A binder for this site on a carboxymuconolactone decarboxylase family protein had to cover a surface of mixed chemistry. Nonpolar side chains on helices and loops lay among acidic and other polar groups, so burying the greasy patches risked stripping water from charges that would then need a partner.

Target sequence: MNNNTTTTPTTTTHPPNIREQHGAEVMRTLGIDPDGIVAGMAPLDERFGHTIVEYVFGEIVGRPELDLRTRQLATLAILTTLGGCEAQLELHLAATLRAGATRSEIVALLTHVSAYAGIPRVMNALNVAKRVLPPAADGPSTT

Starting binder sequence: SGFDENDEEDVELMYATYDYQDEEQGKYEDSDDEEDREIYMELYKEFSEFVRNFYERRIRGRRR

The predicted pose of the binder on its target:
């Protein structure tokens, strides 16, 4: 949105508030580009882009009581159960790897969902996972 | 990895740092004064770095 949201007070715009600042760093930790989210929404509703960063990532996902890995696995389960969320599922599969989950943990989480939410939506999620996850081998290091 | 016995300390650290930065940044964020804007920018950079390091450490640390 504004070119000077990068924190110089010499501009006519203010840097993001602390909630959004926090959310942006959480997103970057997960490998999600907060500036890209805001820019992607700008033609329609830039404020909604900032709301996503501020609320979803700053106020909820970035709460320290539950680690990012666990939160991302839960997010995968929710998106799989909802169905029709393939773009978001693709983004969050990558984020889950970045948060330290292994390929085998992610696959196990997705198949676990089938016991409670049915097989077709899980098959759709597994098809997305085939495109996003690395081949079956040792998972990425968390270091 | 096993059970992370530092979880409560980490939770307290994040909230304490967040609350401190919220208050300190708020003192300067609306100022037109050049020195205040520089102070704001330093606080902002500090918090961004803290958050990044907080979560990256928790991904890499004793959780592997």
């Amino acid at each position: 949105m504004n070119n000077n949201t990068t924190t110089t007070p010499t501009t006519t715009t203010h840097p993001p508030n602390i909630r959004e600042q926090h959310g942006a760093e959480v997103m970057r930790t997960l490998g999600i580009d907060p500036d890209g989210i805001v820019a992607g929404m700008a033609p329609l509703d830039e404020r909604f882009g900032h709301t996503i960063v501020e609320y979803v990532f700053g106020e909820i996902v970035g709460r320290p009581e539950l680690d990012l890995r666990t939160r991302q696995l839960a997010t995968l389960a929710i998106l799989t159960t909802l169905g029709g969320c393939e773009a978001q599922l693709e983004l969050h599969l990558a984020a889950t790897l970045r948060a330290g989950a292994t390929r085998s943990e992610i696959v196990a989480l997705l198949t676990h969902v089938s016991a409670y939410a049915g097989i077709p939506r899980v098959m759709n999620a597994l098809n997305v996972a085939k495109r996003v996850l690395p081949p079956a081998a040792d998972g990425p290091s968390t270091t | 990895s096993g059970f992370d016995e530092n979880d409560e300390e980490d939770v307290e650290l994040m909230y304490a740092t967040y609350d401190y930065q919220d208050e300190e940044q708020g003192k300067y964020e609306d100022s037109d004064d050049e020195e205040d804007r520089e102070i704001y920018m330093e606080l902002y950079k500090e918090f961004s770095e803290f958050v990044r390091n907080f979560y990256e450490r928790r991904i890499r640390g004793r959780r592997r």

All structures and binding effects described here came from computation, and none was measured.

The 64-residue binder met the target with two helices. On the first, V11, M14 and Y15 gathered around the target's loop at P64 and E65, while Y18 and D22 lay against target I18. On the second, Y44, F47, S48, V51 and R52 followed the target helix that carries Q21, H22 and E25. Farther along, F54 reached target P64, Y55 sat among target V26, T29, G62 and L68, and I59 rested on target A99. Each mutant was made from the best design so far and compared with it, and all mutations were in the binder.

Predicted binding after V11F+M14E was far worse than that of the starting design. Both first-helix residues had packed against target P64, with V11 also touching target E65, and the mutant could not be placed reliably on the target. A bulky ring may have crowded the loop, or the new carboxylate may have been unwelcome near E65, but the pair did not separate these possibilities.

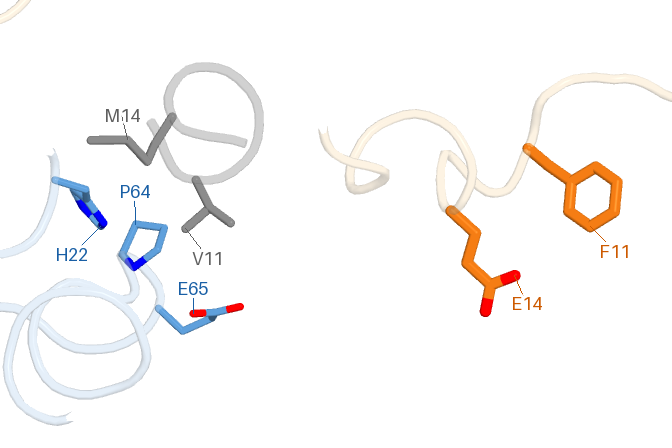
V11F+M14E overlaid on the earlier design's pose near target H22, P64 and E65, with old side chains gray, new ones orange and target residues blue. Each close-up shows one of several predicted models, with close polar atoms joined by dashes; the description keeps to bonds found in a majority of the models.

In binding terms, the E29R mutant was predicted to be severely impaired. E29 lay in a binder loop and had no lasting contact with the target, yet reversing its charge left the complex without a dependable model. The contacts did not explain the loss.

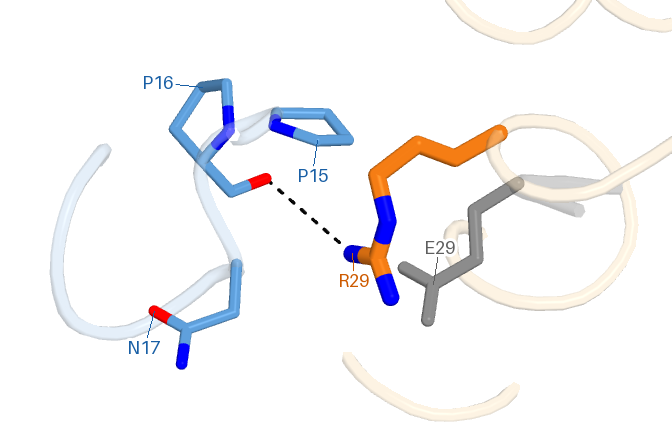
E29R with target P15, P16 and N17.

The Q21L mutant was expected to bind much less tightly than the best design so far. Binder Q21, on the first helix, had only grazed target I18. Leucine might have seemed a natural partner for isoleucine, but no convincing bound arrangement emerged, and so faint an original contact offered little explanation.

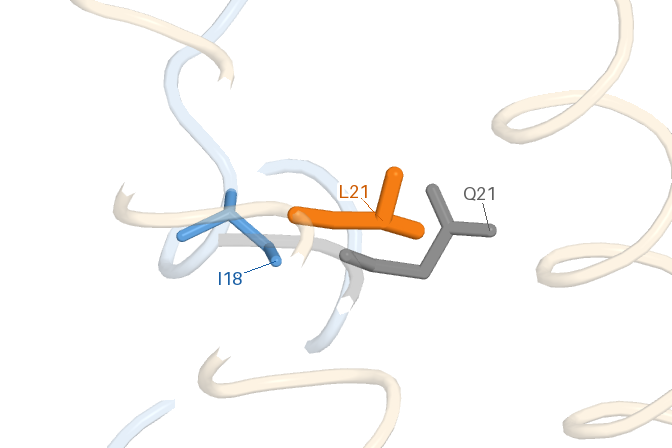
Q21L overlaid on the earlier design's pose beside target I18.

Relative to the starting design, R37H strengthened the predicted association. Neither arginine nor histidine at this second-helix position touched the target consistently. Replacing a long cation with a compact, mostly neutral ring may have acted indirectly, although the contacts gave no reason for the gain. R37H was carried forward.

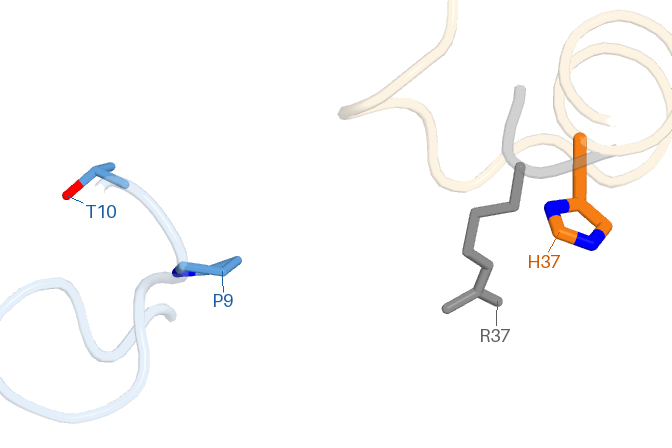
R37H with target P9 and T10.

Modelled binding after V51A+Y55W fell far below that of the best design so far, now the R37H mutant. V51 had packed against target H22 and E25. Y55 had nestled among target V26, T29, G62 and L68 and formed a hydrogen bond to the G62 backbone. The mutant had no trustworthy placement. Alanine removed nonpolar bulk, while tryptophan enlarged the ring and discarded the hydroxyl, and either could have spoiled the fit.

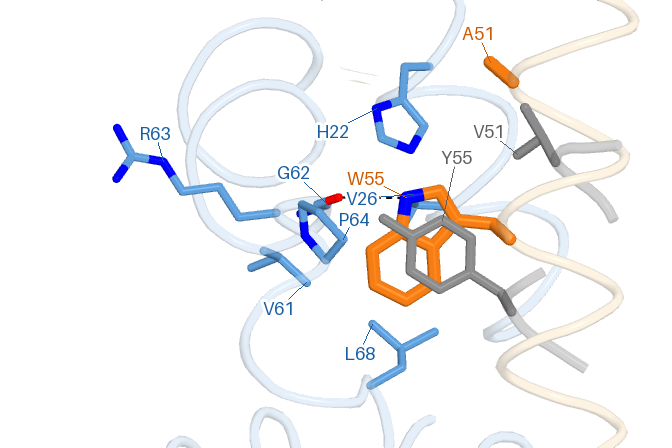
V51A+Y55W with target H22, V26, G62, P64 and L68.

The D22E mutant was essentially unchanged in predicted binding. Aspartate and glutamate both lay against target I18 from the first helix, suggesting that this contact could accommodate an extra methylene without profiting from it. D22 was retained.

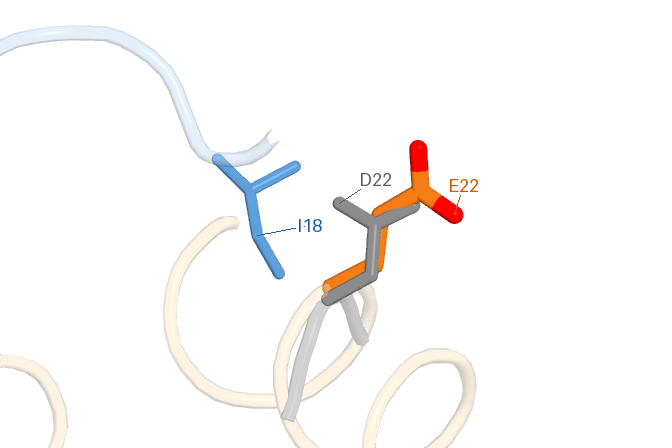
D22E beside target I18.

The F47N+R58K mutant was expected to hold the target far more weakly. On the second helix, F47 had covered target I18 and Q21, and in the best design so far R58 donated a hydrogen bond to the backbone of target P64. No reliable complex was obtained with the mutations. Asparagine lacks the broad nonpolar face of phenylalanine, and lysine keeps the charge of arginine but has a different reach and hydrogen-bonding geometry. Their separate costs remained unknown.

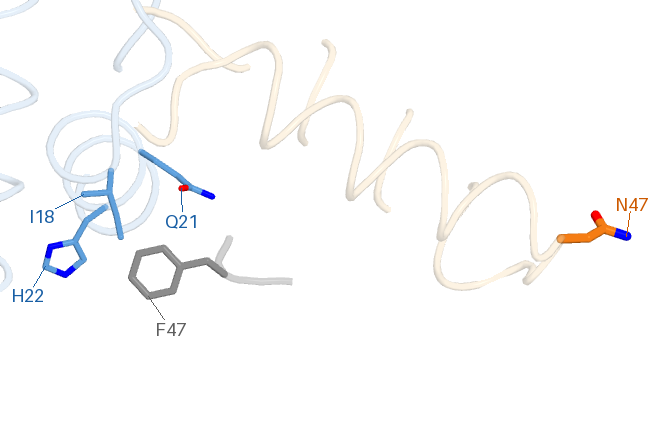
F47N overlaid on the earlier design's pose near target I18, Q21 and H22.

Compared with the best design so far, S48L+F54L greatly weakened the computed association. S48 had hydrogen-bonded to target Q21 and touched target E25, while F54 had packed on target P64. The mutant's position on the target was uncertain. Leucine could supply neither the small polar group of serine nor a flat aromatic face for the proline ring, so both second-helix mutations were plausible causes.

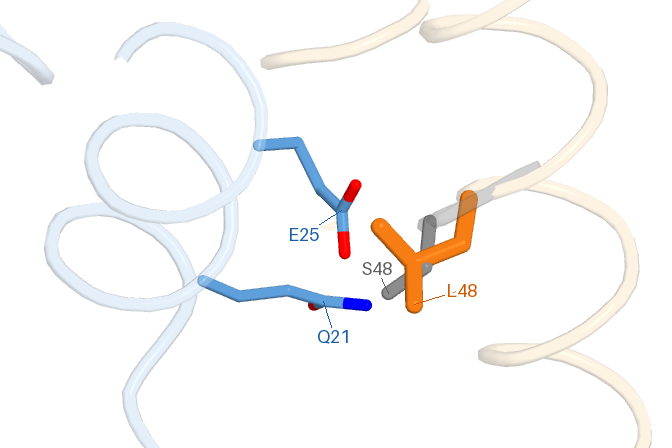
S48L overlaid on the earlier design's pose near target Q21 and E25.

Binding after Y44F was predicted to be much poorer. Y44, on the second helix, had packed against target P16 and Q21, with a backbone hydrogen bond to Q21. Removing only its hydroxyl left no well-defined complex. A backbone bond should not require that hydroxyl, so the contacts did not readily account for the size of the effect.

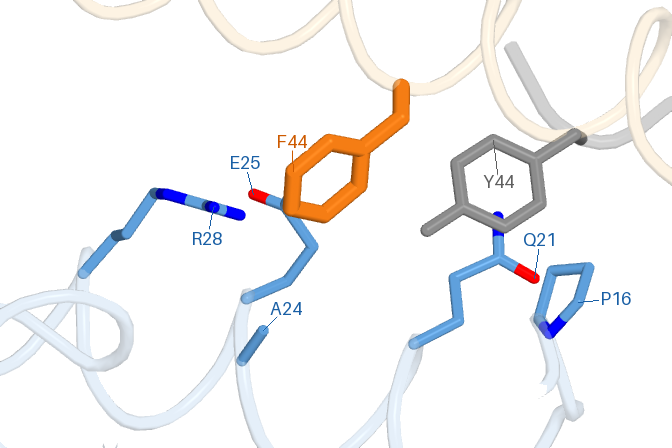
Y44F overlaid on the earlier design's pose near target P16, Q21 and E25.

The Y44S+R58F mutant was also strongly impaired in its modelled binding. S44 hydrogen-bonded to target Q21 but gave up the tyrosine's packing on P16 and Q21. F58 could not replace the arginine's hydrogen bond to the target P64 backbone and found no stable contact of its own. Binder F47 also lost touch with target Q21, and binder Y55 with target T29. The fit seemed to have loosened along the second helix, though neither mutation could be blamed individually.

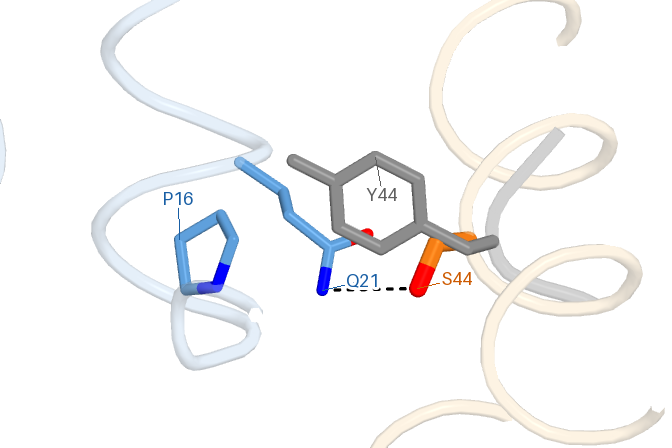
Y44S with target P16 and Q21.

The I59V mutant was expected to bind far less tightly than the best design so far. Near the end of the second helix, I59 had rested on target A99, whereas the shorter valine merely brushed target T29 and R98. The extra carbon of isoleucine apparently helped it reach A99 in this setting.

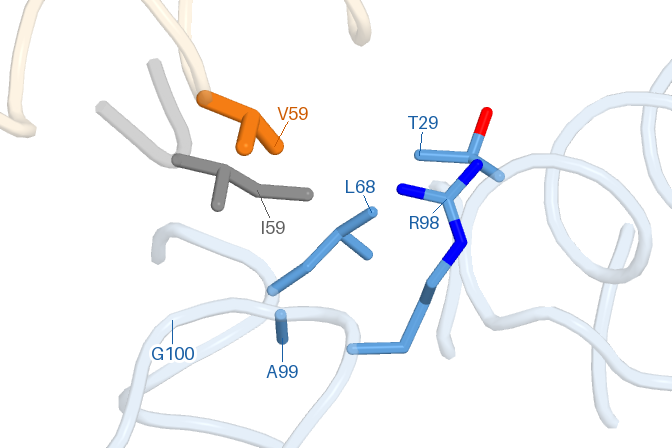
I59V with target T29, L68, R98, A99 and G100.

Relative to the best design so far, V11A weakened the predicted association. Alanine still touched target P64 but no longer reached E65, suggesting that a lone methyl group covered too little of the loop.

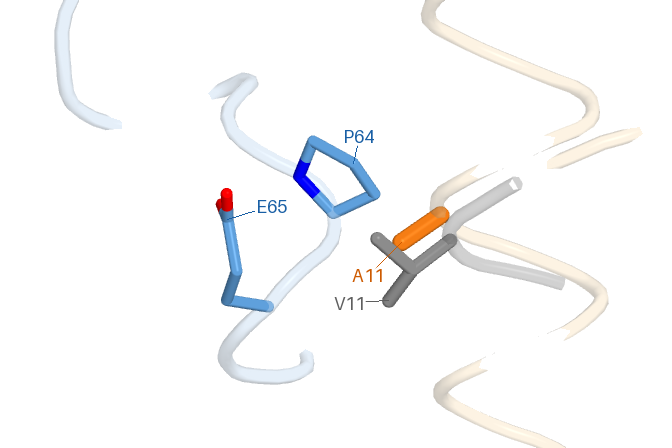
V11A beside target P64 and E65.

Computed binding after V11I was on par with that of the best design so far. Isoleucine, like valine, packed against both target P64 and E65. Taken with the alanine mutant, this suggested that a branched side chain spanning both residues was sufficient and that one more carbon added little. V11 stayed.

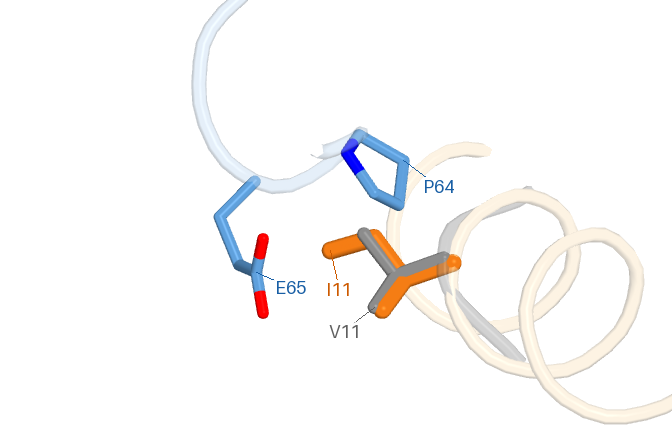
V11I beside target P64 and E65.

In predicted binding, the R52V mutant was badly impaired. R52 had formed a salt bridge from the second helix to target E25, and no credible bound structure was found without it. Valine could not pair with the carboxylate, which probably left that charge poorly compensated. Its lower tendency to form helices may also have contributed.

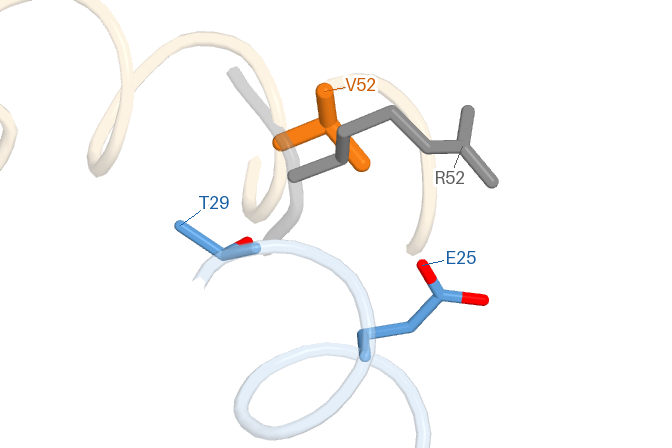
R52V overlaid on the earlier design's pose near target E25 and T29.

The Y55N+I59V mutant was expected to bind less tightly than the best design so far. N55 kept contact with target T29 and L68 but lost the tyrosine's packing on V26 and G62 and its hydrogen bond to the G62 backbone. V59 now packed on target L68 as well as A99. The predicted loss was milder than for I59V alone, perhaps because a smaller residue at 55 let the valine settle closer. The effects of these neighbors evidently did not simply add.

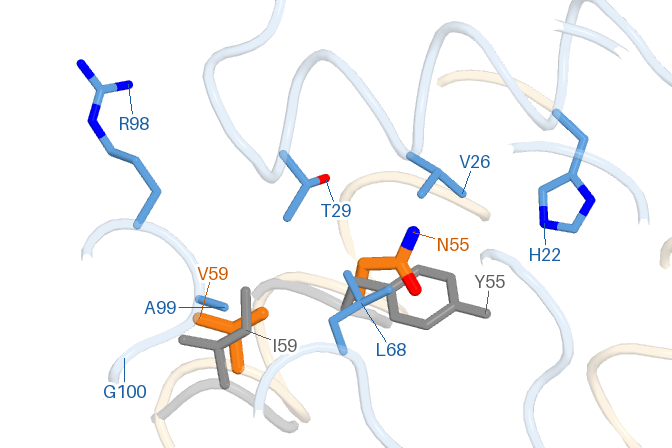
Y55N+I59V with target V26, T29, L68 and A99.

Compared with the best design so far, Q21Y+Y44V strengthened the modelled association. Binder Y21 only skimmed target I18, as glutamine had. V44 still packed on target Q21, but the contact with target P16 and the backbone hydrogen bond were gone. Elsewhere, binder F47 gained contact with target H22, and binder S48 lost its hydrogen bond to target Q21. Adding a ring to one helix while removing one from the other may have let the binder sit differently, but the contacts did not clearly explain the gain, and neither mutation was tested alone. Both were carried forward alongside R37H.

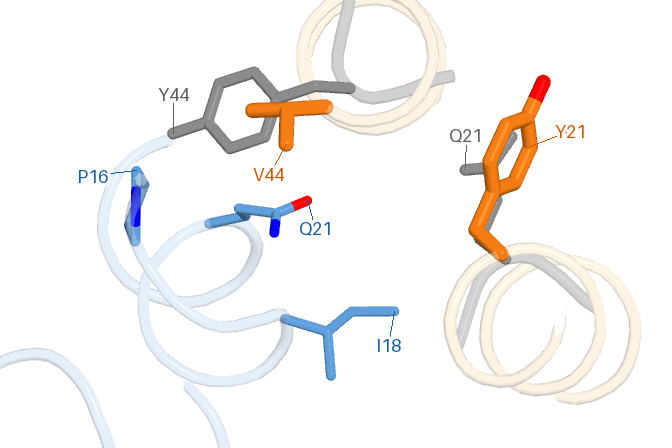
Q21Y+Y44V with target P16, I18 and Q21.

Predicted binding after V51L was better than that of the best design so far. Leucine packed against target H22 and E25, as valine had, but its surroundings changed. Binder Y55 gained both packing and a hydrogen bond with target H22, while binder F47 lost its contact with that histidine. The longer side chain, which also suits a helix better, may have filled the space more fully and favored the pairing of Y55 with H22. V51L was kept.

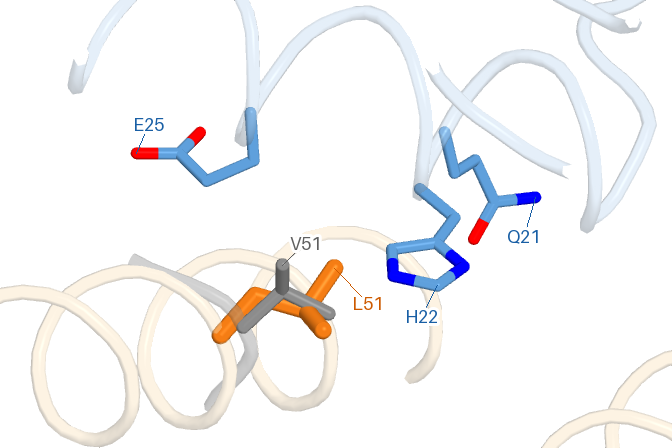
V51L with target Q21, H22 and E25.

The Y15W mutant showed about the same computed binding as the best design so far. On the first helix, tryptophan preserved the tyrosine's packing on target P64 and E65 and a hydrogen bond to E65, and it also touched target R63. Either aromatic donor seemed adequate, and the broader contact brought no clear benefit. Y15 was retained.

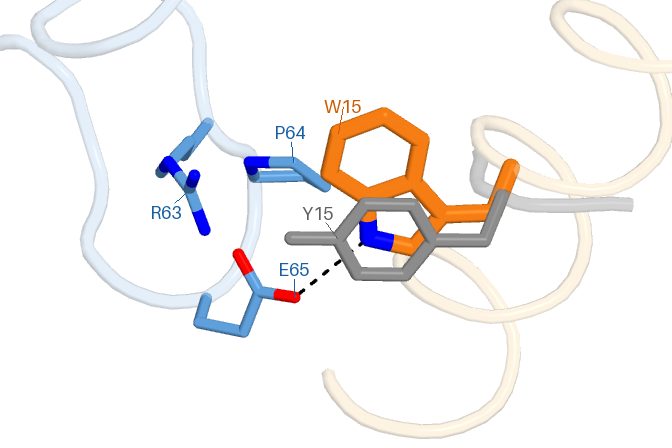
Y15W with target R63, P64 and E65.

The Y55S mutant was expected to bind far more weakly than the best design so far. Y55 had packed against target H22, V26, T29, G62 and L68, with hydrogen bonds to H22 and the G62 backbone, whereas serine touched only T29. Binder M14 gained contact with target H22, and binder R63 came close to the similarly charged target R69. Serine's hydroxyl presumably could not substitute without the ring that filled the space and carried it to its partners.

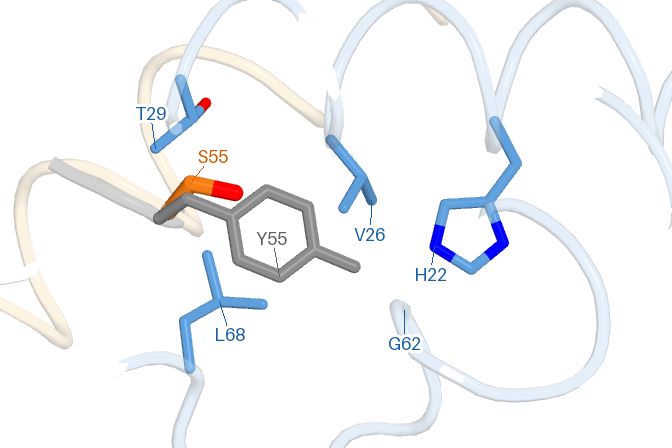
Y55S with target H22, V26, T29, G62 and L68.

The best design overall carried Q21Y+R37H+Y44V+V51L. Its predicted binding was far better than that of the starting design, and its interface was modelled with confidence.

Final binder sequence: SGFDENDEEDVELMYATYDYYDEEQGKYEDSDDEEDHEIYMELVKEFSEFLRNFYERRIRGRRR

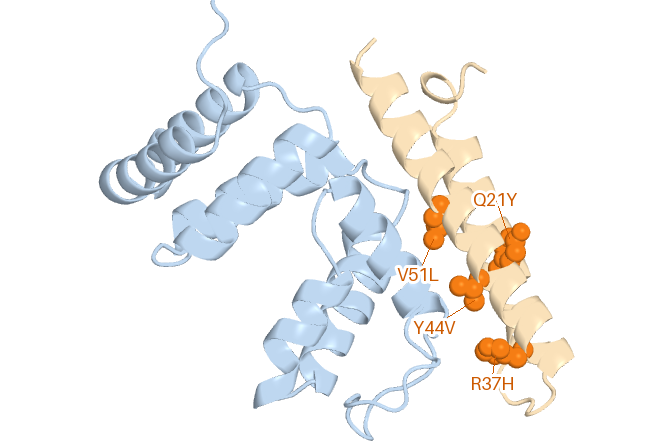
The final complex, with the target pale blue, the binder pale orange and side chains that differ from the start shown as orange spheres.

For this target, the predictions favored a second binder helix with tyrosine at 55 to pack among target V26, T29 and L68 and hydrogen-bond to H22 and the G62 backbone. Around it they favored leucine at 51 against target H22 and E25, arginine at 52 to pair with E25, and isoleucine at 59 to reach A99. On the first helix, the target's P64 and E65 were best served by valine or isoleucine at 11 and tyrosine or tryptophan at 15, while either acidic residue sufficed at 22. Histidine at 37 and the pairing of Y21 with V44 were also favored, for reasons that remained unclear.

The predictions argued against shrinking binder positions 11, 55 or 59, removing the charge at 52, and introducing E29R, Q21L or Y44F. Binder M14, F47, S48, F54 and R58 were changed only in double mutants, all with poorer predicted binding, so keeping them was prudent although their individual worth was unproven. Overall, the models favored nonpolar side chains sized to their patches, with polar partners kept in place for the target's acidic groups and exposed backbone.